Interviewer: The target is a DUF2993 domain-containing protein from an unclassified Luteitalea.

Target sequence: MALLDRLRAELETGGARMAGAHVRVRLPLRQGLIDGLLAHLPGVPAGLAVALGPQLQVQVRYGGLHANARIRPSATLRPRPELTVELASQLVAWGLRTVALPPFVRLDGRLVRVALDQGPLHALAPLWRHVRSLTFIPTTDGLEVDLEARVDPEAPR

Starting minibinder: NRVLVEVERTFPKRFSLGDKVFTFDKPVTVRVTVTDDGVETEANGDDIGELIELTKQFALAIVNN

Backbone model:
């Protein structure tokens, strides 16, 4: 079972089983895990590759483009959950405007915003109402995902 | 040893698990750390084995896919 399916099941089940409890998950995300996620998640665009670097830097390959970018340390959770990645080059950002982007991705200047409740991650959409923060912390081997949630006891499954 | 995941759960002084109601004098924290050498648990409460086990199973599910 994929990691995302297990997380979703635990939080949805936790709404009935662990209601009112606070959860914090700290997950080291190393290159092997991101490679596995990209290979196994349905809806990931073909040919997408991400190489993790220091200090939240990444190298993204997509549609024949190579881009250096940096993951913003805090995801935006409201009004909709979004991961933001800042492209290093305005020239790459201009080039990217000529590429058909998936509907869960939008470009805002040099900012690439990825919806966390759509596309490959649409199964996580019910999770985001419970999440209080999602942050990314640089590590020597990549980054650490730090998710904090509190399950609302009145929410239905 | 290398940390694979750490899960920390904090339970309020009163909460429900299925048809059970738990009441504590203070909030209870369970922390499970999975490493490549094994599983470590840390908890501050009496009679909370069920909560420790639930938290451990969640942490192991993350590690095992």
């Amino acid at each position: 079972m994929a990691l995302l399916d297990r997380l979703r099941a635990e939080l949805e089940t936790g709404g009935a089983r662990m209601a009112g409890a606070h959860v914090r998950v700290r997950l080291p995300l190393r290159q092997g895990l991101i490679d596995g996620l990209l290979a196994h998640l349905p809806g990931v665009p073909a040919g997408l590759a991400v190489a993790l670097g220091p200090q939240l830097q990444v190298q993204v390959r997509y549609g024949g483009l190579h881009a250096n970018a940096r993951i913003r340390p805090s995801a935006t959770l409201r009004p909709r959950p979004e991961l933001t990645v800042e492209l290093a080059s305005q020239l790459v950002a201009w080039g990217l405007r000529t590429v058909a982007l998936p509907p869960f991705v939008r470009l805002d200047g040099r900012l690439v915003r990825v919806a966390l409740d759509q596309g490959p991650l649409h199964a996580l959409a019910p999770l985001w109402r419970h999440v209080r923060s999602l942050t990314f912390i640089p590590t020597t081997d990549g980054l650490e995902v730090d998710l904090e949630a509190r399950v609302d006891p009145e929410a239905p499954r | 040893n290398r940390v694979l995941v750490e899960v920390e759960r904090t339970f309020p002084k009163r909460f429900s698990l299925g048809d059970k109601v738990f009441t504590f004098d203070k909030p209870v924290t369970v922390r499970v750390t999975v490493t490549d050498d094994g599983v470590e648990t840390e908890a501050n409460g009496d009679d909370i084995g069920e909560l420790i086990e639930l938290t451990k199973q969640f942490a192991l599910a993350i590690v095992n896919n």

Designer: The structures and binding effects discussed here, however plausible, are computed rather than measured.

Interviewer: The first candidate has glutamine in place of the binder's Leu54. Does that do anything to binding?

Designer: Yes, it is predicted to strengthen it, and this becomes the current lead. Leu54, in the binder's helix, rests against the target's Met18, whereas glutamine lies against the neighbouring Arg17. A polar amide may be more comfortable beside that charged loop residue.

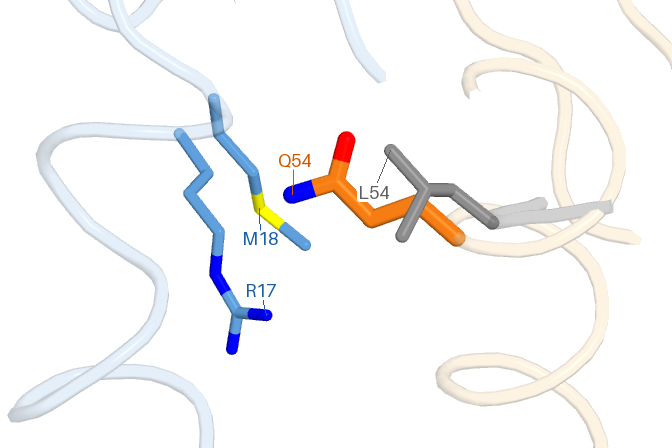
Glutamine in place of Leu54 near the target's Arg17 and Met18, with the old side chain gray, the new one orange and target residues blue. Here and below, any dashes link polar atoms that lie close in one sampled model; the text follows the consensus of the predictions, so the two can differ.

Interviewer: Would leucine in place of the binder's Val7 bind better or worse than the current lead?

Designer: Far worse, by prediction. Val7 sits in the binder's first strand, against the target's Val25. The leucine version has no reliable modelled placement, so its contacts cannot tell us why. Valine's branching near the backbone favors strands, which may matter here.

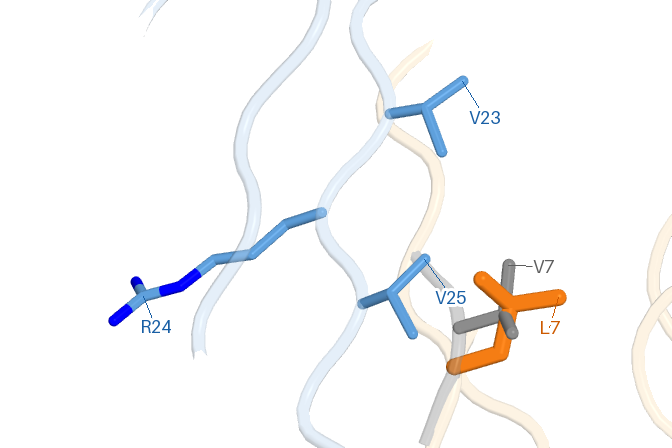
Leucine in place of Val7, with the target's Val23, Arg24 and Val25.

Interviewer: Does valine in place of the binder's Ile62 leave binding unchanged?

Designer: No, predicted binding goes down. From the helix, isoleucine reaches the target's Leu3 and Leu7, while valine reaches only Leu3. The binder's Val7 also loses Val25. Removing a carbon probably loosens this hydrophobic cluster, and Ile62 stays.

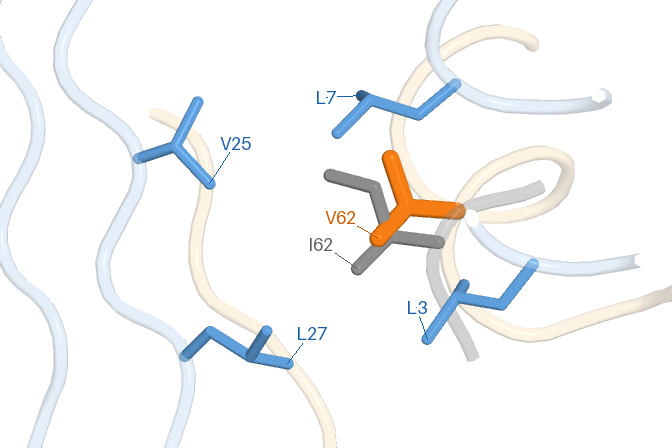
Valine in place of Ile62, with the target's Leu3, Leu7, Val25 and Leu27.

Interviewer: How is the favourability of binding affected by phenylalanine in place of the binder's new Gln54?

Designer: It goes down in the prediction. The ring touches both Arg17 and Met18 on the target, but the binder shifts and its strand pairing slips. Its Glu6 hydrogen-bonds to the backbone of the target's Arg24 instead of Arg26, and loses its salt bridge to Arg26. Glutamine beats both hydrophobic residues seen here, suggesting that polarity suits the spot.

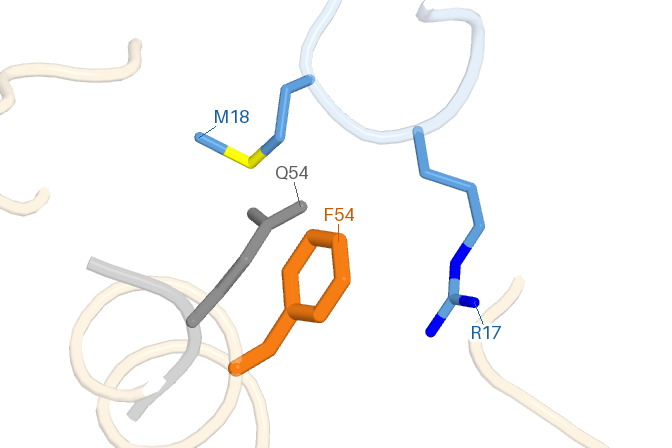
Phenylalanine in place of Gln54, with the target's Arg17 and Met18.

Interviewer: Is glutamate in place of the binder's Pro12 a gain or a loss?

Designer: Seemingly neither, as the prediction is a wash. This loop proline touches the target's Gly20, and glutamate finds no lasting partner. That contact apparently contributes little. The current lead keeps proline.

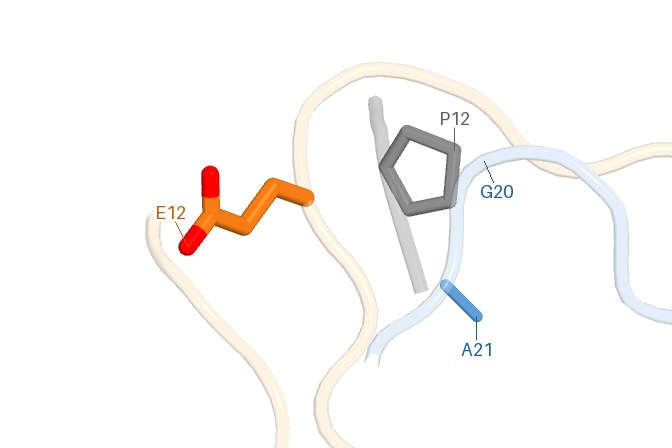
Glutamate in place of Pro12, with the target's Gly20 and Ala21.

Interviewer: Does glutamine in place of the binder's Arg9 do anything to binding?

Designer: Yes, it strengthens modelled binding and is carried forward. Arginine, on the first strand, touches the target's Met18 and hydrogen-bonds to the backbone of Arg17. Glutamine gives up that bond but contacts Met18 and Val23, while the binder's Ile62 picks up Val25. I infer that these greasy neighbours prefer a shorter, uncharged side chain.

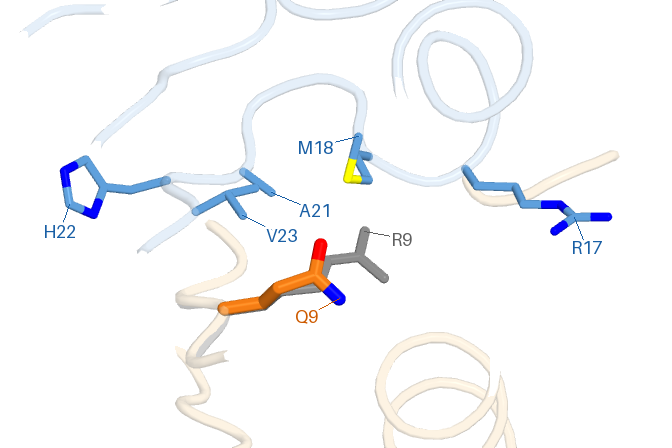
Glutamine in place of Arg9, with the target's Arg17, Met18, Ala21, His22 and Val23.

Interviewer: Would tryptophan in place of the binder's Arg2 bind better or worse?

Designer: Worse than the current lead, computationally. Arg2, in the opening loop, lies against the target's Arg30 despite their like charges, and forms a salt bridge with the target's Asp141. Tryptophan keeps the Arg30 contact and removes the repulsion, but loses the bridge, which may be part of the cost.

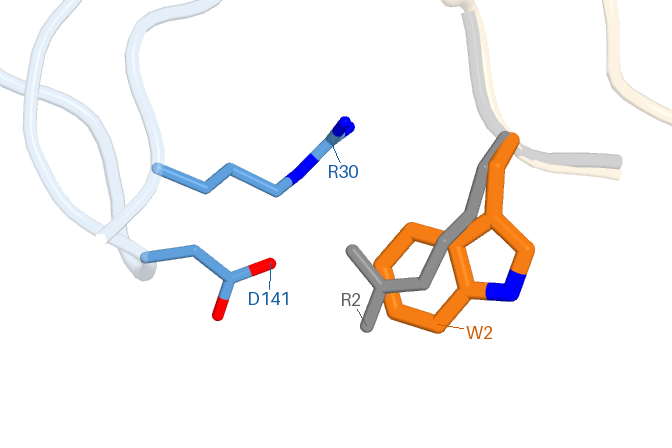
Tryptophan in place of Arg2, with the target's Arg30 and Asp141.

Interviewer: Does tyrosine in place of the binder's Leu4 leave binding unchanged?

Designer: No, expected binding drops sharply. Either residue at this first-strand position only grazes the target's Leu27 and Pro28, so the contacts don't explain the loss. Leucine stays.

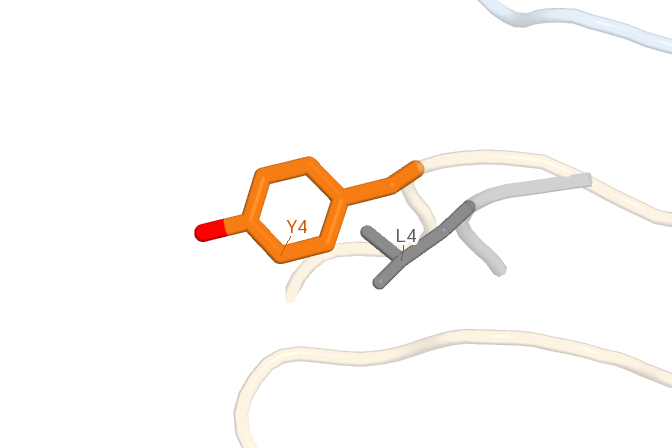
Tyrosine in place of Leu4, with no target residue near enough to draw.

Interviewer: How does arginine in place of the binder's Lys26 affect the favourability of binding?

Designer: It rises in the prediction, giving a new current lead. Neither side chain on this loop holds on to the target, so any effect is presumably indirect. The binder settles differently: its Ser16 makes a backbone hydrogen bond with the target's Arg17, its Phe15 meets Met18, and its Thr10 meets His22. Some contacts go, including the binder's Gln9 with Met18 and Phe11 with Ala21.

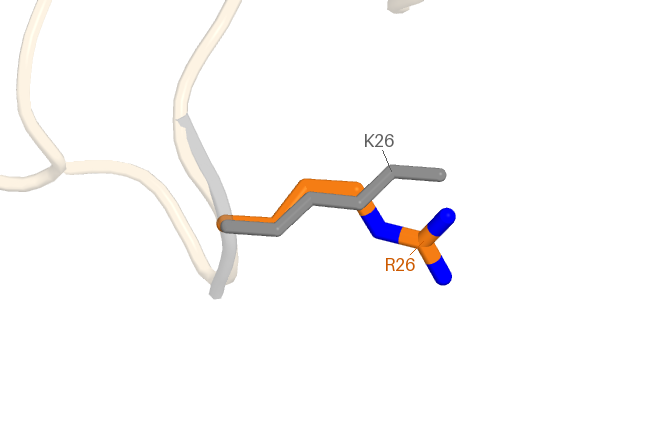
Arginine in place of Lys26, with the old binder laid onto the new pose and no target residue near enough to draw.

Interviewer: On this lead, is leucine in place of the binder's Val7 a gain or a loss?

Designer: Seemingly a large loss in predicted binding, as before. Valine sits against the target's Val25, while leucine merely brushes Val23, Arg24 and Val25. The binder's Thr10 also loses the target's His22. Two backgrounds now agree, suggesting that valine's shape matters more than hydrophobicity alone.

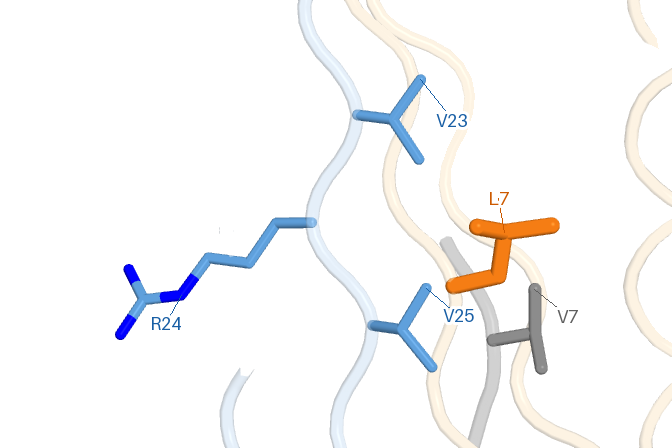
Leucine in place of Val7, beside the target's Val23, Arg24 and Val25.

Interviewer: Does glutamate in place of the binder's Arg2 do anything to binding?

Designer: Yes, it is predicted to weaken it greatly. The like-charge pairing with the target's Arg30 becomes a salt bridge, but the binder shifts, and its Val7, Thr10 and Phe15 lose the target's Val25, His22 and Met18. One attractive charge pair apparently cannot make up for that. Arginine outperforms both replacements, though its Asp141 bridge is absent in this lead and cannot be the whole reason.

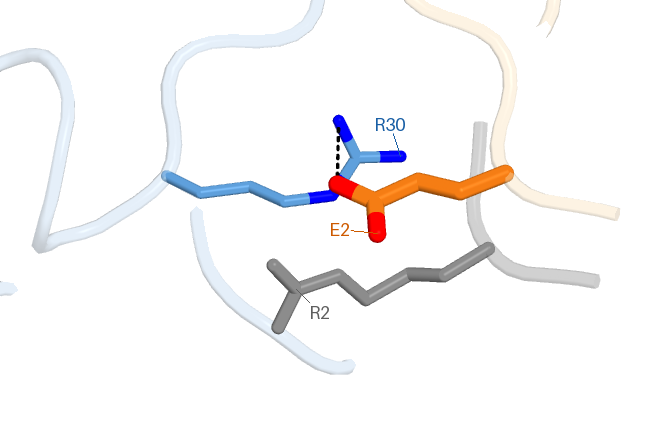
Glutamate in place of Arg2, with the target's Arg30.

Interviewer: Would tryptophan in place of the binder's Phe58 bind better or worse?

Designer: Much worse, the prediction says. In the current lead, this helix residue only skims the target's Leu4, Val23 and Val25. Tryptophan presses against Glu10, Leu11 and Met18 instead, and the binder moves, with its Thr10, Phe11 and Pro12 losing their hold on His22, Met18 and Ala21. The larger ring probably fits only at the strand's expense.

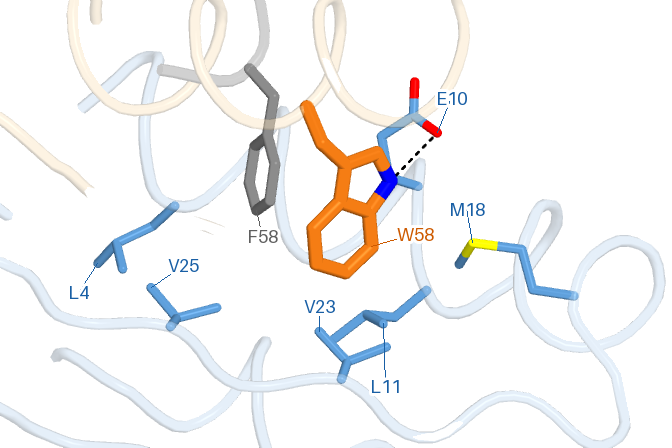
Tryptophan in place of Phe58, with the target's Leu4, Glu10, Leu11, Met18, Val23 and Val25.

Interviewer: Does methionine in place of the binder's Phe15 leave binding unchanged?

Designer: No, computed binding falls steeply. Phe15, in the second strand, leans on the target's Met18. With methionine the binder's placement is too uncertain to read contacts from. A rigid ring may support the site, or the binder's own fold, in a way a flexible chain cannot.

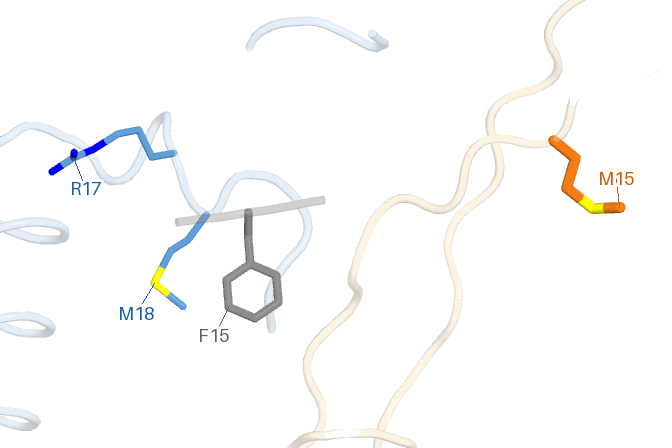
Methionine in place of Phe15, with the variant laid onto the earlier design's pose near the target's Arg17 and Met18.

Interviewer: How is the favourability of binding affected by glutamate in place of the binder's Val3?

Designer: It is predicted to decline. This loop position keeps its backbone hydrogen bond to the target's Arg30 and adds a salt bridge to the target's Arg26. But the binder shifts, and its Thr10, Phe15 and Ser16 let go of His22, Met18 and Arg17. Again, a new charge pair comes with losses elsewhere that seem to outweigh it.

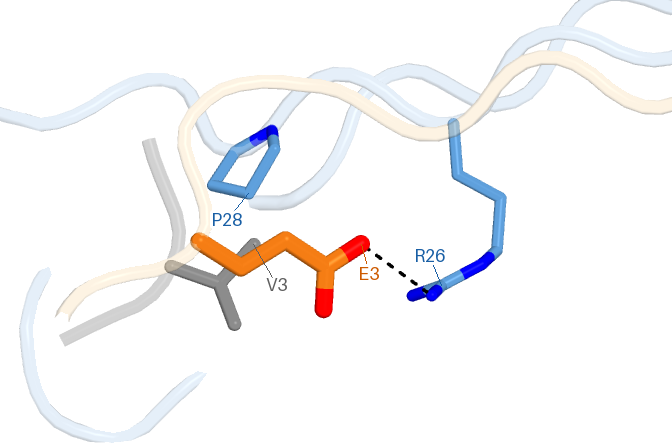
Glutamate in place of Val3, with the target's Arg26 and Pro28.

Interviewer: Is isoleucine in place of the binder's Val5 a gain or a loss?

Designer: Seemingly a heavy loss, going by the prediction. Valine, in the first strand, contacts the target's Leu27, and isoleucine reaches Val25 too. Yet the binder is displaced, and its Thr10, Pro12 and Phe15 part from His22, Ala21 and Met18. There may be little room for even one more carbon where these strands meet.

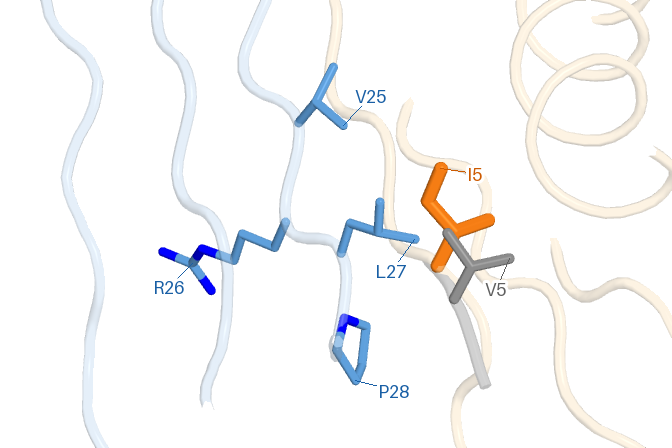
Isoleucine in place of Val5, with the target's Val25, Arg26, Leu27 and Pro28.

Interviewer: Does glutamine in place of the binder's Ser16 do anything to binding?

Designer: Not really, it is neutral in the prediction. Both residues lie against the target's Arg17 and make the same backbone-to-backbone hydrogen bond with it. That bond needs no particular side chain, which probably explains the tolerance. Serine stays.

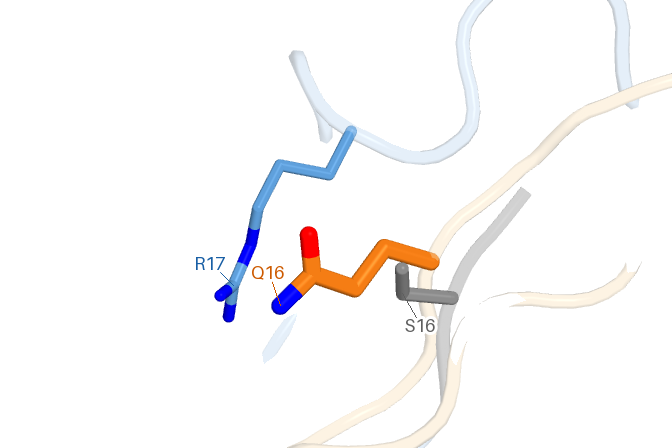
Glutamine in place of Ser16, with the target's Arg17.

Interviewer: Would serine in place of the binder's Gly18 bind better or worse?

Designer: It is expected to bind worse. The backbone of this loop glycine hydrogen-bonds to the target's Arg17, while serine hardly reaches it. The binder's Phe15 and Leu17 also lose the target's Met18 and Leu7. Glycine may allow a bend that is awkward with a side chain.

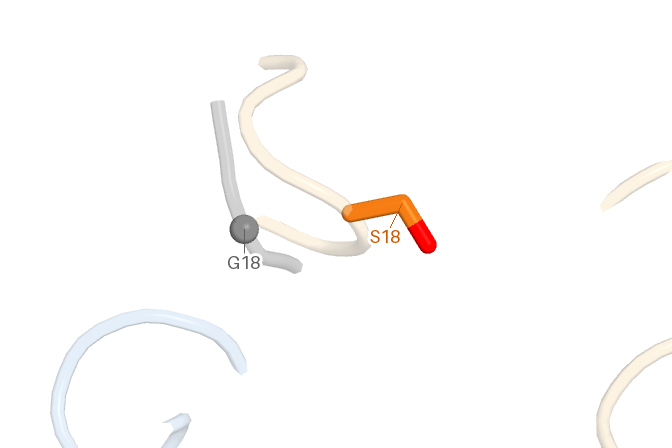
Serine in place of Gly18, with the old binder laid onto the new pose and no target residue near enough to draw.

Interviewer: Does isoleucine in place of the binder's Gln9 leave binding unchanged?

Designer: No, predicted binding goes up, and the change is kept. Glutamine contacts the target's Val23, and isoleucine adds Leu7. The binder's Gln54 gains hydrogen bonds to the backbone of the target's Leu3 and Arg6, although the binder's Thr10 and Pro12 lose contacts with His22 and Gly20. The progression from arginine to glutamine to isoleucine suggests a hydrophobic site suited to a branched, strand-forming residue.

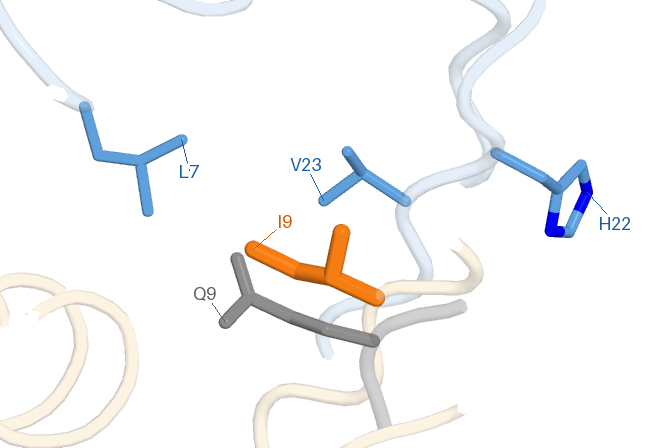
Isoleucine in place of Gln9, with the target's Leu7, His22 and Val23.

Interviewer: Which design is best overall?

Designer: That last candidate, which carries Ile9, Arg26 and Gln54. It is predicted to bind far better than the starting design, and its interface is modelled with confidence.

Final sequence: NRVLVEVEITFPKRFSLGDKVFTFDRPVTVRVTVTDDGVETEANGDDIGELIEQTKQFALAIVNN

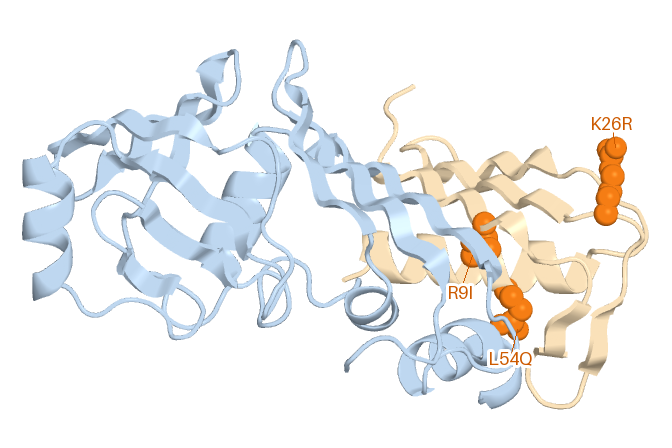
The whole final complex, with the target pale blue, the binder pale orange and the side chains that differ from the start as orange spheres.

Interviewer: What does this target want from a binder?

Designer: The predictions favor a strand laid alongside its own. The binder's Glu6, Glu8 and Thr10 pair backbones with the target's Arg26, Arg24 and His22, and Glu6 adds a salt bridge to that Arg26. Between them, branched hydrophobic side chains do best: the binder's Val5 against Leu27, Val7 against Val25, and Ile9 against Leu7 and Val23.

Around the target's Arg17 and Met18, they favor keeping the binder's Phe15 and Gly18, while positions 12 and 16 each tolerate the replacement tried. On the binder's helix, they favor polar Gln54, which ends up hydrogen-bonding to the backbone of the target's Leu3, Arg6 and Leu7. Hydrophobic Phe58 meets the target's Leu7, Leu11, Pro126 and Leu127, and Ile62 meets Ala123 and Leu124. The binder's Arg2, Leu4 and Arg26 are preferred too, for reasons the contacts leave unclear.

The things to avoid, on these predictions, are extra bulk at binder positions 4, 5, 7 and 58, a smaller residue at 62, and glutamate at 2 or 3. An added contact or salt bridge seems to help little when the rest of the binder is pulled out of place.